Mutating a nanobody against the universal stress protein UspA

The target is UspA, a universal stress protein from Rhodobacterales, or possibly one domain of it. The modelled site spans helical segments, their adjoining loops and a neighboring strand.

Target sequence: MFKSILLALDINDPDGAVRCTKAAVEMVTSQGASLHILNVVPDDGMAIVSASLKADHNETAVEASRAALRAWAQSNVPPELGPQLHVARGKIYDQILKTARKLNVDAIVVGAHNPELKDYLLGSNAARVARHAKQSVFVIR

Starting nanobody: QLQLVESGGGLVQAGGSMRLSCAASRNIANYLVGWHRQAPGKQRELVAKIGRENTNYADSVKGRFTISRDNTKNTVYLQMNSLKVEDTAVYYCAAFDPKSWDSYWGQGTQVTVSS

A model of the two together, with the target as the first chain:
Amino acid sequence: MFKSILLALDINDPDGAVRCTKAAVEMVTSQGASLHILNVVPDDGMAIVSASLKADHNETAVEASRAALRAWAQSNVPPELGPQLHVARGKIYDQILKTARKLNVDAIVVGAHNPELKDYLLGSNAARVARHAKQSVFVIR
Amino acid sequence: QLQLVESGGGLVQAGGSMRLSCAASRNIANYLVGWHRQAPGKQRELVAKIGRENTNYADSVKGRFTISRDNTKNTVYLQMNSLKVEDTAVYYCAAFDPKSWDSYWGQGTQVTVSS
Repeated sequence: MFKSILLALDINDPDGAVRCTKAAVEMVTSQGASLHILNVVPDDGMAIVSASLKADHNETAVEASRAALRAWAQSNVPPELGPQLHVARGKIYDQILKTARKLNVDAIVVGAHNPELKDYLLGSNAARVARHAKQSVFVIR
Repeated sequence: QLQLVESGGGLVQAGGSMRLSCAASRNIANYLVGWHRQAPGKQRELVAKIGRENTNYADSVKGRFTISRDNTKNTVYLQMNSLKVEDTAVYYCAAFDPKSWDSYWGQGTQVTVSS
């Protein structure tokens, strides 16, 4: 039984993002839980690729991510769920854990891979979140 | 095919109470049902929602509003207590079916809180 769920969304992986979103929506709907959606902008050498999802002349990677996340939620999340949207910059697994603690969520939903890094995220960020989280962690393949 | 009809709105004095009802044309026991409101010049916001197991409330209404459902009557209620002028809005009932991914909205009922 979960009252608050954090969906860690990678909009650079559209197929995985759809699967993760559907899983989170089903959990929220069945339990009446609050829904938080987080996109993390990596601050390593991969940040430029993430920013290319939506570019503007003067827009920062965080601003681009926020706009992209808002558009994603409008298209993929029923408004009845009342999702709250978050963007953070930093190490992906670390920001997921920090956000989960800050929001005091009961569960974290993460994808198994990051297309930017191919299958590296599959074994790294999801594994680190599952290892260090105090909350339940759902890894969506 | 699923129809939602809100009732119970009207004029109420600040500090007063009011109960809204959302009657569904068929069984909604497995739906996520919520009350949303839209004040003049503002965007529609979620006020309260009820799933099978839990309820959730916007911070602005916690402790004052209670959402409940009676599945034998296919009806969801919003009990609003300690009403404030800021609660003045059109209140909409909405239901989401997780099996079909369909959304349904009522036409809305006006709530006006006078000082």

Residues are numbered sequentially along each chain, without an antibody numbering scheme. Initially, the binder's CDR3 loop covers target Val25, Thr29, Pro78 and Glu80, while CDR2 follows target Ser30 to Ser34. Every structure and binding outcome here comes from computation rather than experiment. Each step is compared with the parent, the best design so far.

1. What follows from changing binder phenylalanine 96 to tryptophan? This CDR3 ring lies against target Val25, Thr29, Pro78 and Glu80.

Result: A large predicted loss. The binder can no longer be placed reliably, perhaps because these surroundings do not accommodate the bigger ring.

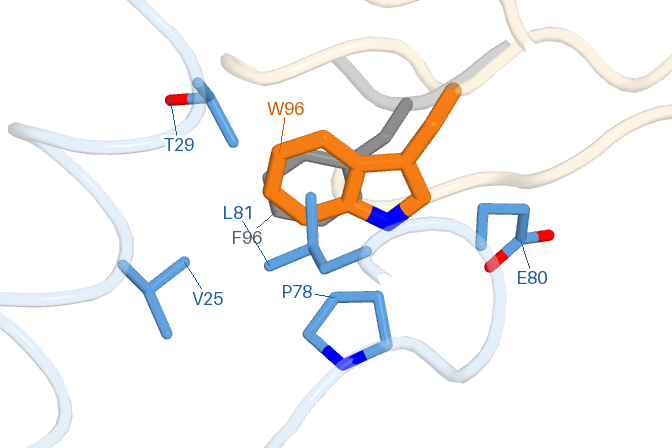
Phenylalanine 96 to tryptophan near target Val25, Thr29, Pro78 and Glu80, with the old side chain gray, the new one orange and target residues blue. Only one of the repeated predictions is pictured each time, with dashes for its possible hydrogen bonds; the text follows the consensus of the predictions, so the two can differ.

2. Another CDR3 ring touches target Lys22, Val25 and Pro78. How does mutating it, tryptophan 101 to tyrosine, fare?

Result: The calculation disfavors it and yields no dependable binding geometry. The smaller ring may cover the nonpolar valine and proline less well.

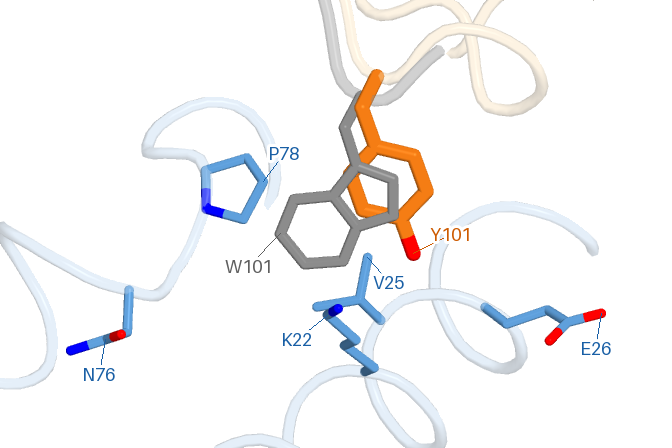
Tryptophan 101 to tyrosine, beside target Lys22, Val25 and Pro78.

3. In CDR2, what does asparagine 54 to leucine do? The asparagine rests against target Gln31 and hydrogen-bonds to its backbone.

Result: A predicted gain, and this variant becomes the parent. Leu54 keeps the main-chain bond and contact with target Gln31 and also reaches Lys3, Gly32 and Ala33. Binder Glu53 gains a contact with target Met1 and a backbone bond to Gln31, and binder Asn56 bonds to target Ser34, though binder His36 and Trp105 leave target Glu80. Leucine probably helps CDR2 settle along the target loop.

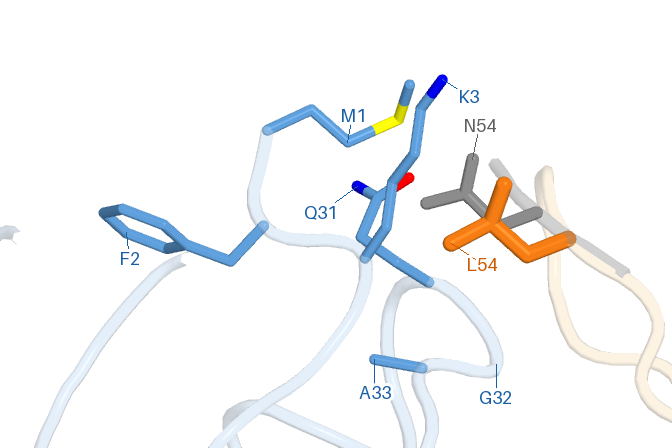
Asparagine 54 to leucine, with target Lys3, Gln31, Gly32 and Ala33.

4. What if CDR2 takes both glycine 51 to asparagine and leucine 54 to valine? The glycine only grazes target Thr29, Gln31 and Gly32, while the leucine contacts target Lys3 and Gln31 to Ala33.

Result: The pair is predicted to be strongly deleterious, leaving the binder's position uncertain. Valine's shorter reach or the added polar amide could be responsible; their effects cannot be separated.

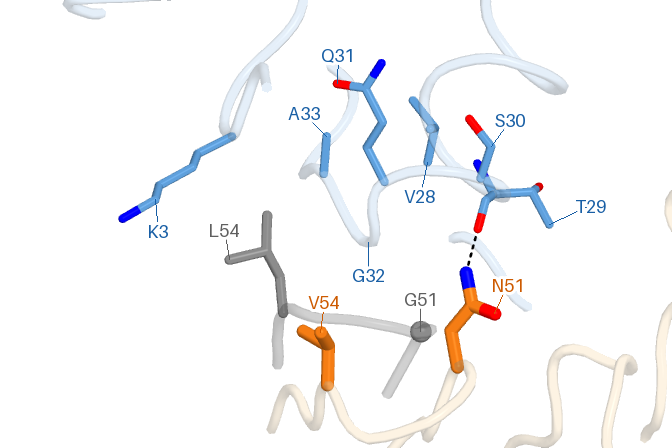
Glycine 51 to asparagine and leucine 54 to valine, near target Lys3 and Val28 to Ala33.

5. With Leu54 in the binder, how does phenylalanine 96 to tryptophan fare? The phenylalanine now touches target Leu81 as well as Val25, Thr29, Pro78 and Glu80.

Result: It is strongly disfavored. Trp96 retains target Thr29, Pro78 and Glu80 but misses Val25 and Leu81, suggesting that in this parent the larger ring sits poorly in the hydrophobic patch.

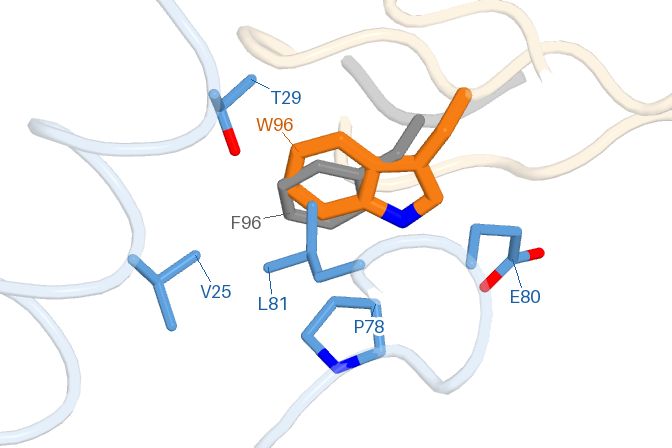
Phenylalanine 96 to tryptophan, among target Val25, Thr29, Pro78, Glu80 and Leu81.

6. What is the effect of binder leucine 54 to tyrosine, where the leucine meets target Lys3, Gln31, Gly32 and Ala33?

Result: A predicted loss. Tyr54 hydrogen-bonds to the backbone of target Thr29 but gives up Lys3, Ala33 and the main-chain bond to Gln31. Binder Glu53 also loses its bond to that glutamine, so the long aromatic side chain may shift CDR2 out of alignment.

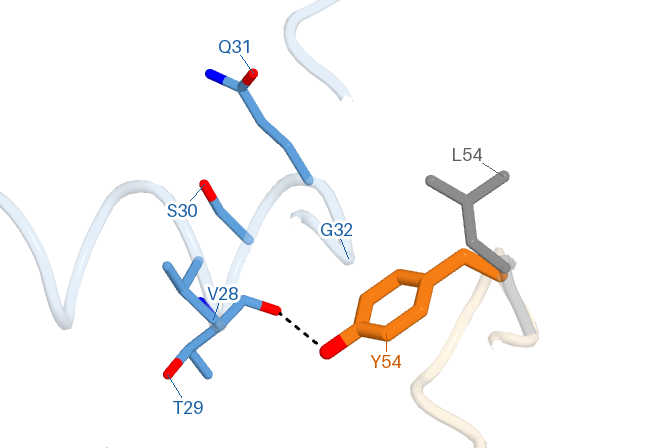
Leucine 54 to tyrosine near target Thr29, Gln31 and Gly32, with the old binder laid onto the new pose.

7. The binder's Arg52, in CDR2, leans against target Ser30. What comes of arginine 52 to leucine?

Result: The mutation is predicted to be neutral, and the parent stays. Leu52 still touches target Ser30 and forms a backbone-to-backbone hydrogen bond with it, so the positive charge appears dispensable.

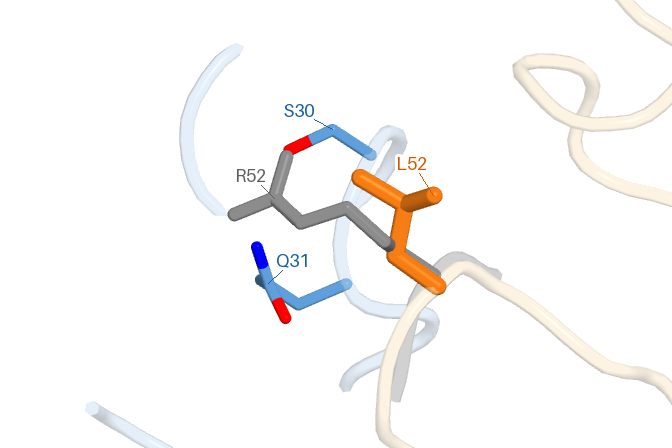
Arginine 52 to leucine, beside target Ser30 and Gln31.

8. How does the binder respond to glycine 51 to tyrosine together with leucine 54 to glycine? The old glycine skims target Thr29, Gln31 and Gly32; the leucine covers target Lys3 and Gln31 to Ala33.

Result: The calculation disfavors the combination. Tyr51 reaches target Thr29 and Ser30, but Gly54 makes no lasting contact, and binder Glu53 and Asn56 lose their hydrogen bonds to the target. Removing the leucine plausibly costs more than the ring supplies.

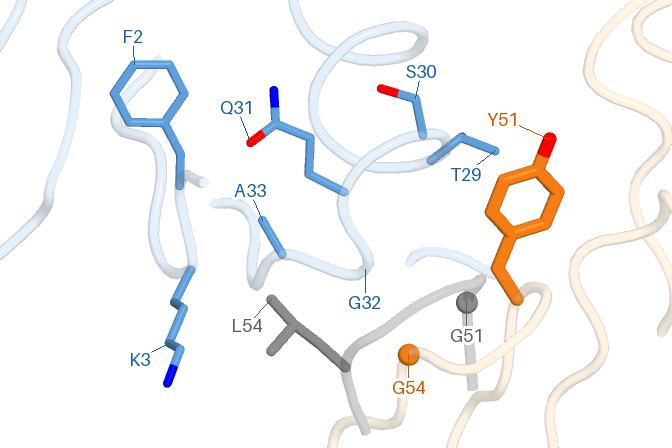
Glycine 51 to tyrosine and leucine 54 to glycine, with target Lys3 and Thr29 to Ala33.

9. What about a charge reversal in CDR2, glutamate 53 to lysine? The glutamate touches target Met1 and Gln31, sharing a main-chain hydrogen bond with the latter.

Result: The predicted loss is large, and no trustworthy complex emerges. Repulsion near the target's amino terminus and Lys3 is one possible cause.

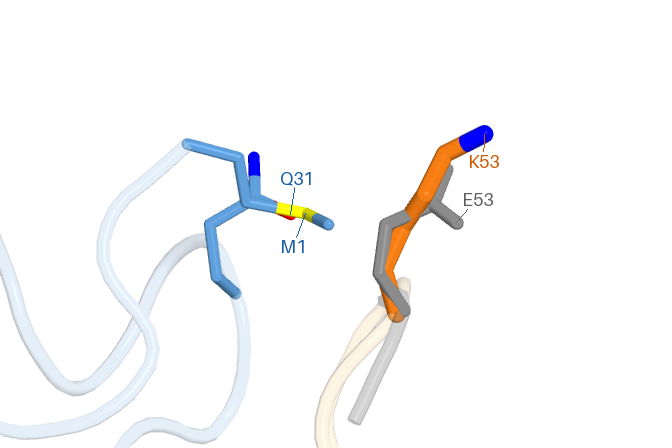
Glutamate 53 to lysine near target Met1 and Gln31, with the variant laid onto the parent's pose.

10. In CDR3, what do aspartate 97 to asparagine and serine 103 to threonine do together? The aspartate has no persistent target contact, and the serine hydrogen-bonds to target Glu80.

Result: They are predicted to be deleterious. Thr103 keeps the bond and Asn97 stays off the target, but binder Phe96 loses target Leu81 and binder Asn56 loses its bond to target Ser34. The loop may shift, though neither mutation can be singled out.

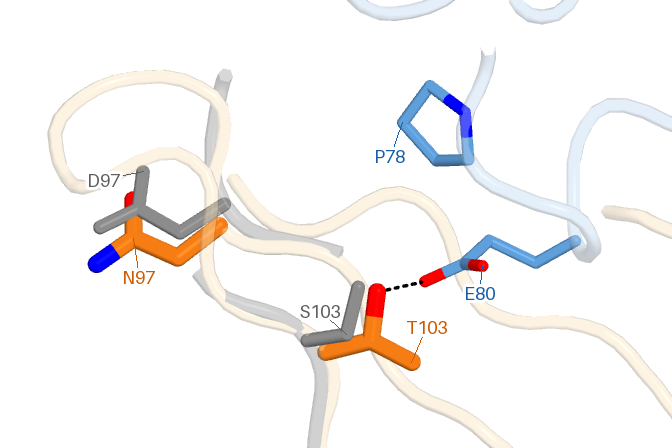
Aspartate 97 to asparagine and serine 103 to threonine, with target Pro78 and Glu80.

11. What happens with binder arginine 52 to aspartate, at the contact with target Ser30?

Result: A predicted loss. Asp52 only brushes target Ser30 and Gln31, and the bond from binder Asn56 to target Ser34 disappears. Since leucine is tolerated, the cause may be aspartate's short, negatively charged side chain.

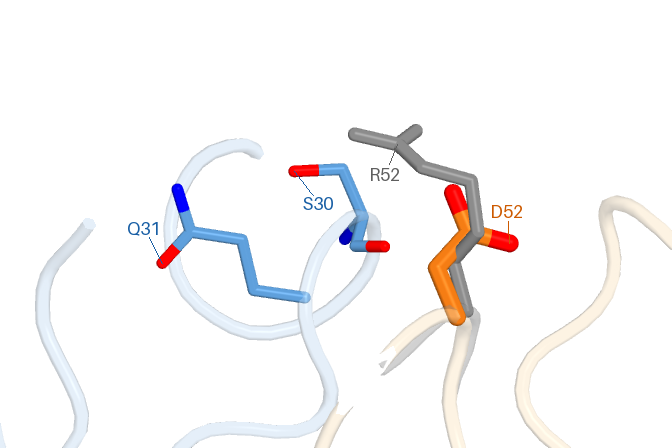
Arginine 52 to aspartate, near target Ser30 and Gln31.

12. At the same contact with target Ser30, how does binder arginine 52 to lysine compare?

Result: The prediction is essentially unchanged, so arginine stays. Lys52 bonds to target Ser30 through the backbone, an interaction that needs no particular side chain.

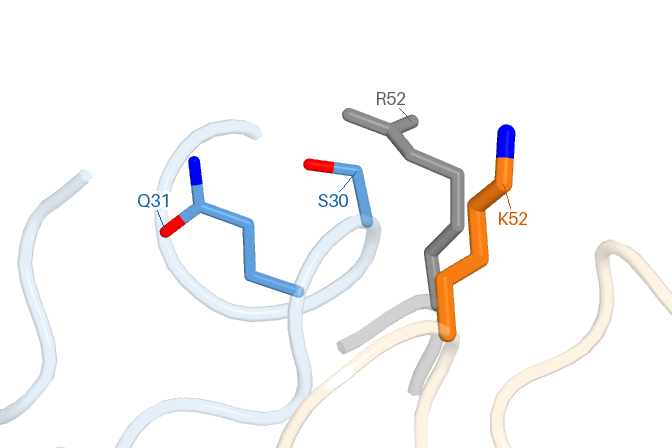
Arginine 52 to lysine, with target Ser30 and Gln31.

13. And binder arginine 52 to glutamine, which replaces the charged neighbor of target Ser30 with an amide?

Result: This is predicted to be neutral and is not kept. Gln52 makes only glancing contact with target Ser30 and Gln31, and binder Asn56 loses its bond to target Ser34. Aspartate shows similar changes, so contacts alone do not explain its penalty.

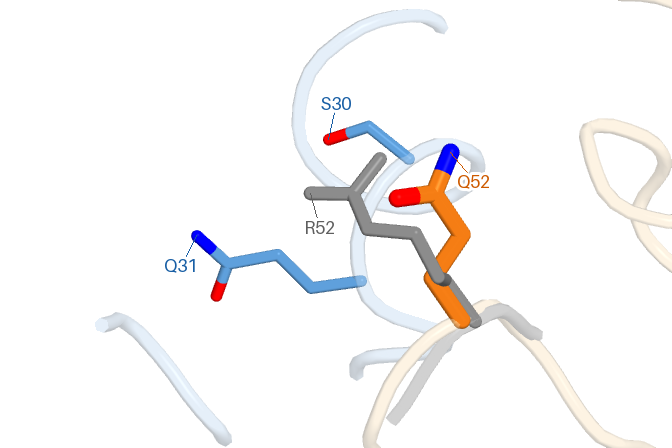
Arginine 52 to glutamine, alongside target Ser30 and Gln31.

14. At the base of CDR3, a methyl side chain sits against target Glu80. What does alanine 94 to arginine do there?

Result: The calculation strongly disfavors it and cannot settle on a placement. Although a salt bridge might seem possible, there is probably too little room for arginine.

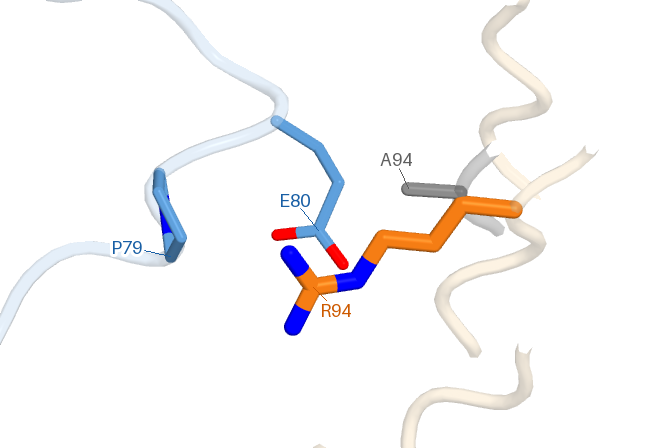
Alanine 94 to arginine, near target Pro79 and Glu80.

15. What does binder glycine 51 to tyrosine do alone? The glycine lies at the fringe of target Thr29, Gln31 and Gly32.

Result: It is predicted to be beneficial and joins Leu54 in the parent. Tyr51 lies against target Thr29 and Ser30, likely filling space that glycine leaves empty, although binder Glu53 loses target Met1 and its bond to Gln31. The comparison points to leucine's removal as the source of the loss in step 8.

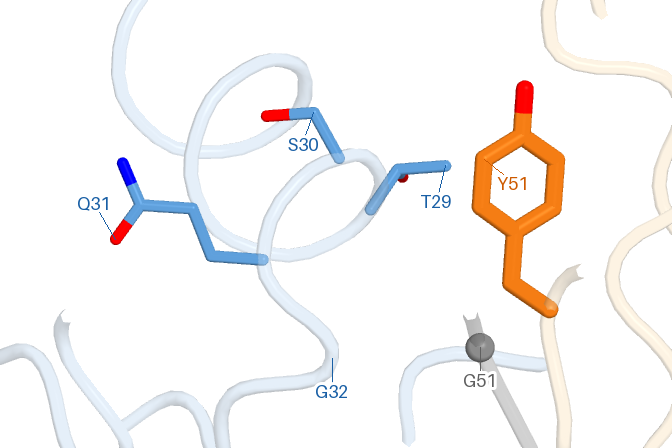
Glycine 51 to tyrosine, beside target Thr29 to Gly32.

16. In this parent, how do CDR3 alanine 95 to arginine and phenylalanine 96 to tryptophan fare together? The alanine scarcely reaches target Glu80, and the phenylalanine now contacts target Pro78 and Glu80.

Result: A predicted gain, and both are carried forward. Trp96 spans target Val25, Thr29, Pro78, Glu80 and Leu81, while Arg95 has no stable target contact. Binder Trp105 gains a hydrogen bond to target Glu80; binder Leu32 loses target Thr29 and Leu81, and binder Tyr51 loses target Ser30. Given steps 1 and 5, the binder's Tyr51, Arg95 or both may help seat the larger ring, but neither new mutation can take sole credit.

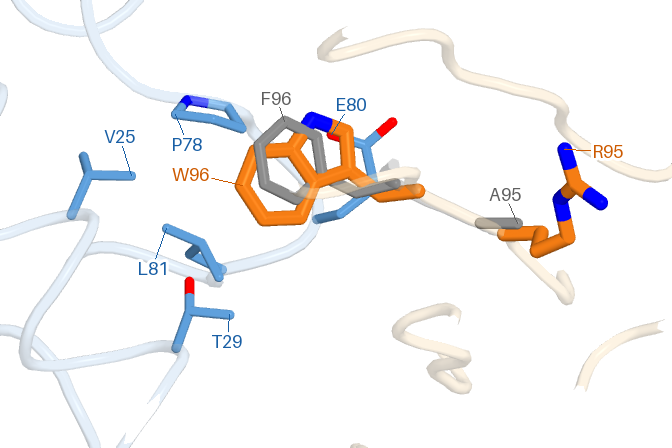
Alanine 95 to arginine and phenylalanine 96 to tryptophan, with target Val25, Thr29, Pro78, Glu80 and Leu81.

17. What follows from serine 100 to threonine with aspartate 102 to glutamate? Neither CDR3 residue consistently touches the target.

Result: There is no appreciable predicted change, and the parent stands. The replacements also stay clear of the target, which probably explains why they matter little.

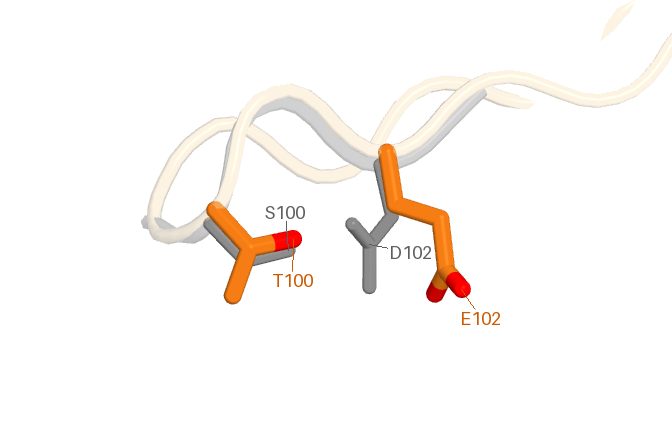
Serine 100 to threonine and aspartate 102 to glutamate, with no target residue close enough to draw.

The best design overall comes from step 16 and carries Tyr51, Leu54, Arg95 and Trp96. It shows a large predicted gain over the start, with a confidently modelled interface.

Final nanobody: QLQLVESGGGLVQAGGSMRLSCAASRNIANYLVGWHRQAPGKQRELVAKIYRELTNYADSVKGRFTISRDNTKNTVYLQMNSLKVEDTAVYYCARWDPKSWDSYWGQGTQVTVSS

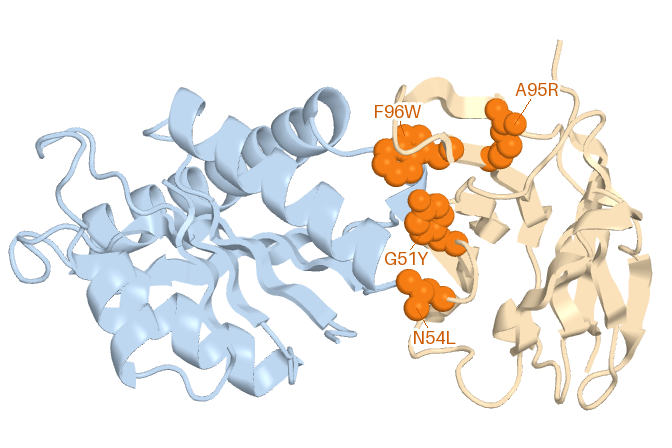
The whole final complex, with the target pale blue, the binder pale orange and side chains that differ from the start as orange spheres.

Against this target, the predictions favor aromatic CDR3 side chains over the helical patch around target Val25, Thr29, Pro78 and Leu81. Binder position 101 prefers tryptophan to tyrosine, while tryptophan at 96 is favored only alongside Tyr51 and Arg95. Target Glu80 is met by hydrogen bonds from binder Ser103 and Trp105.

Along the target stretch from Thr29 to Ser34, the calculation favors tyrosine at binder position 51 and the medium-sized, nonpolar leucine at 54, with binder Lys49 and Asn56 bonding to the target backbone. Binder position 52 accepts arginine, lysine, glutamine or leucine. The predictions argue against aspartate at 52, lysine at 53, tyrosine or glycine at 54, arginine at 94, and enlarging the ring at 96 without the accompanying changes.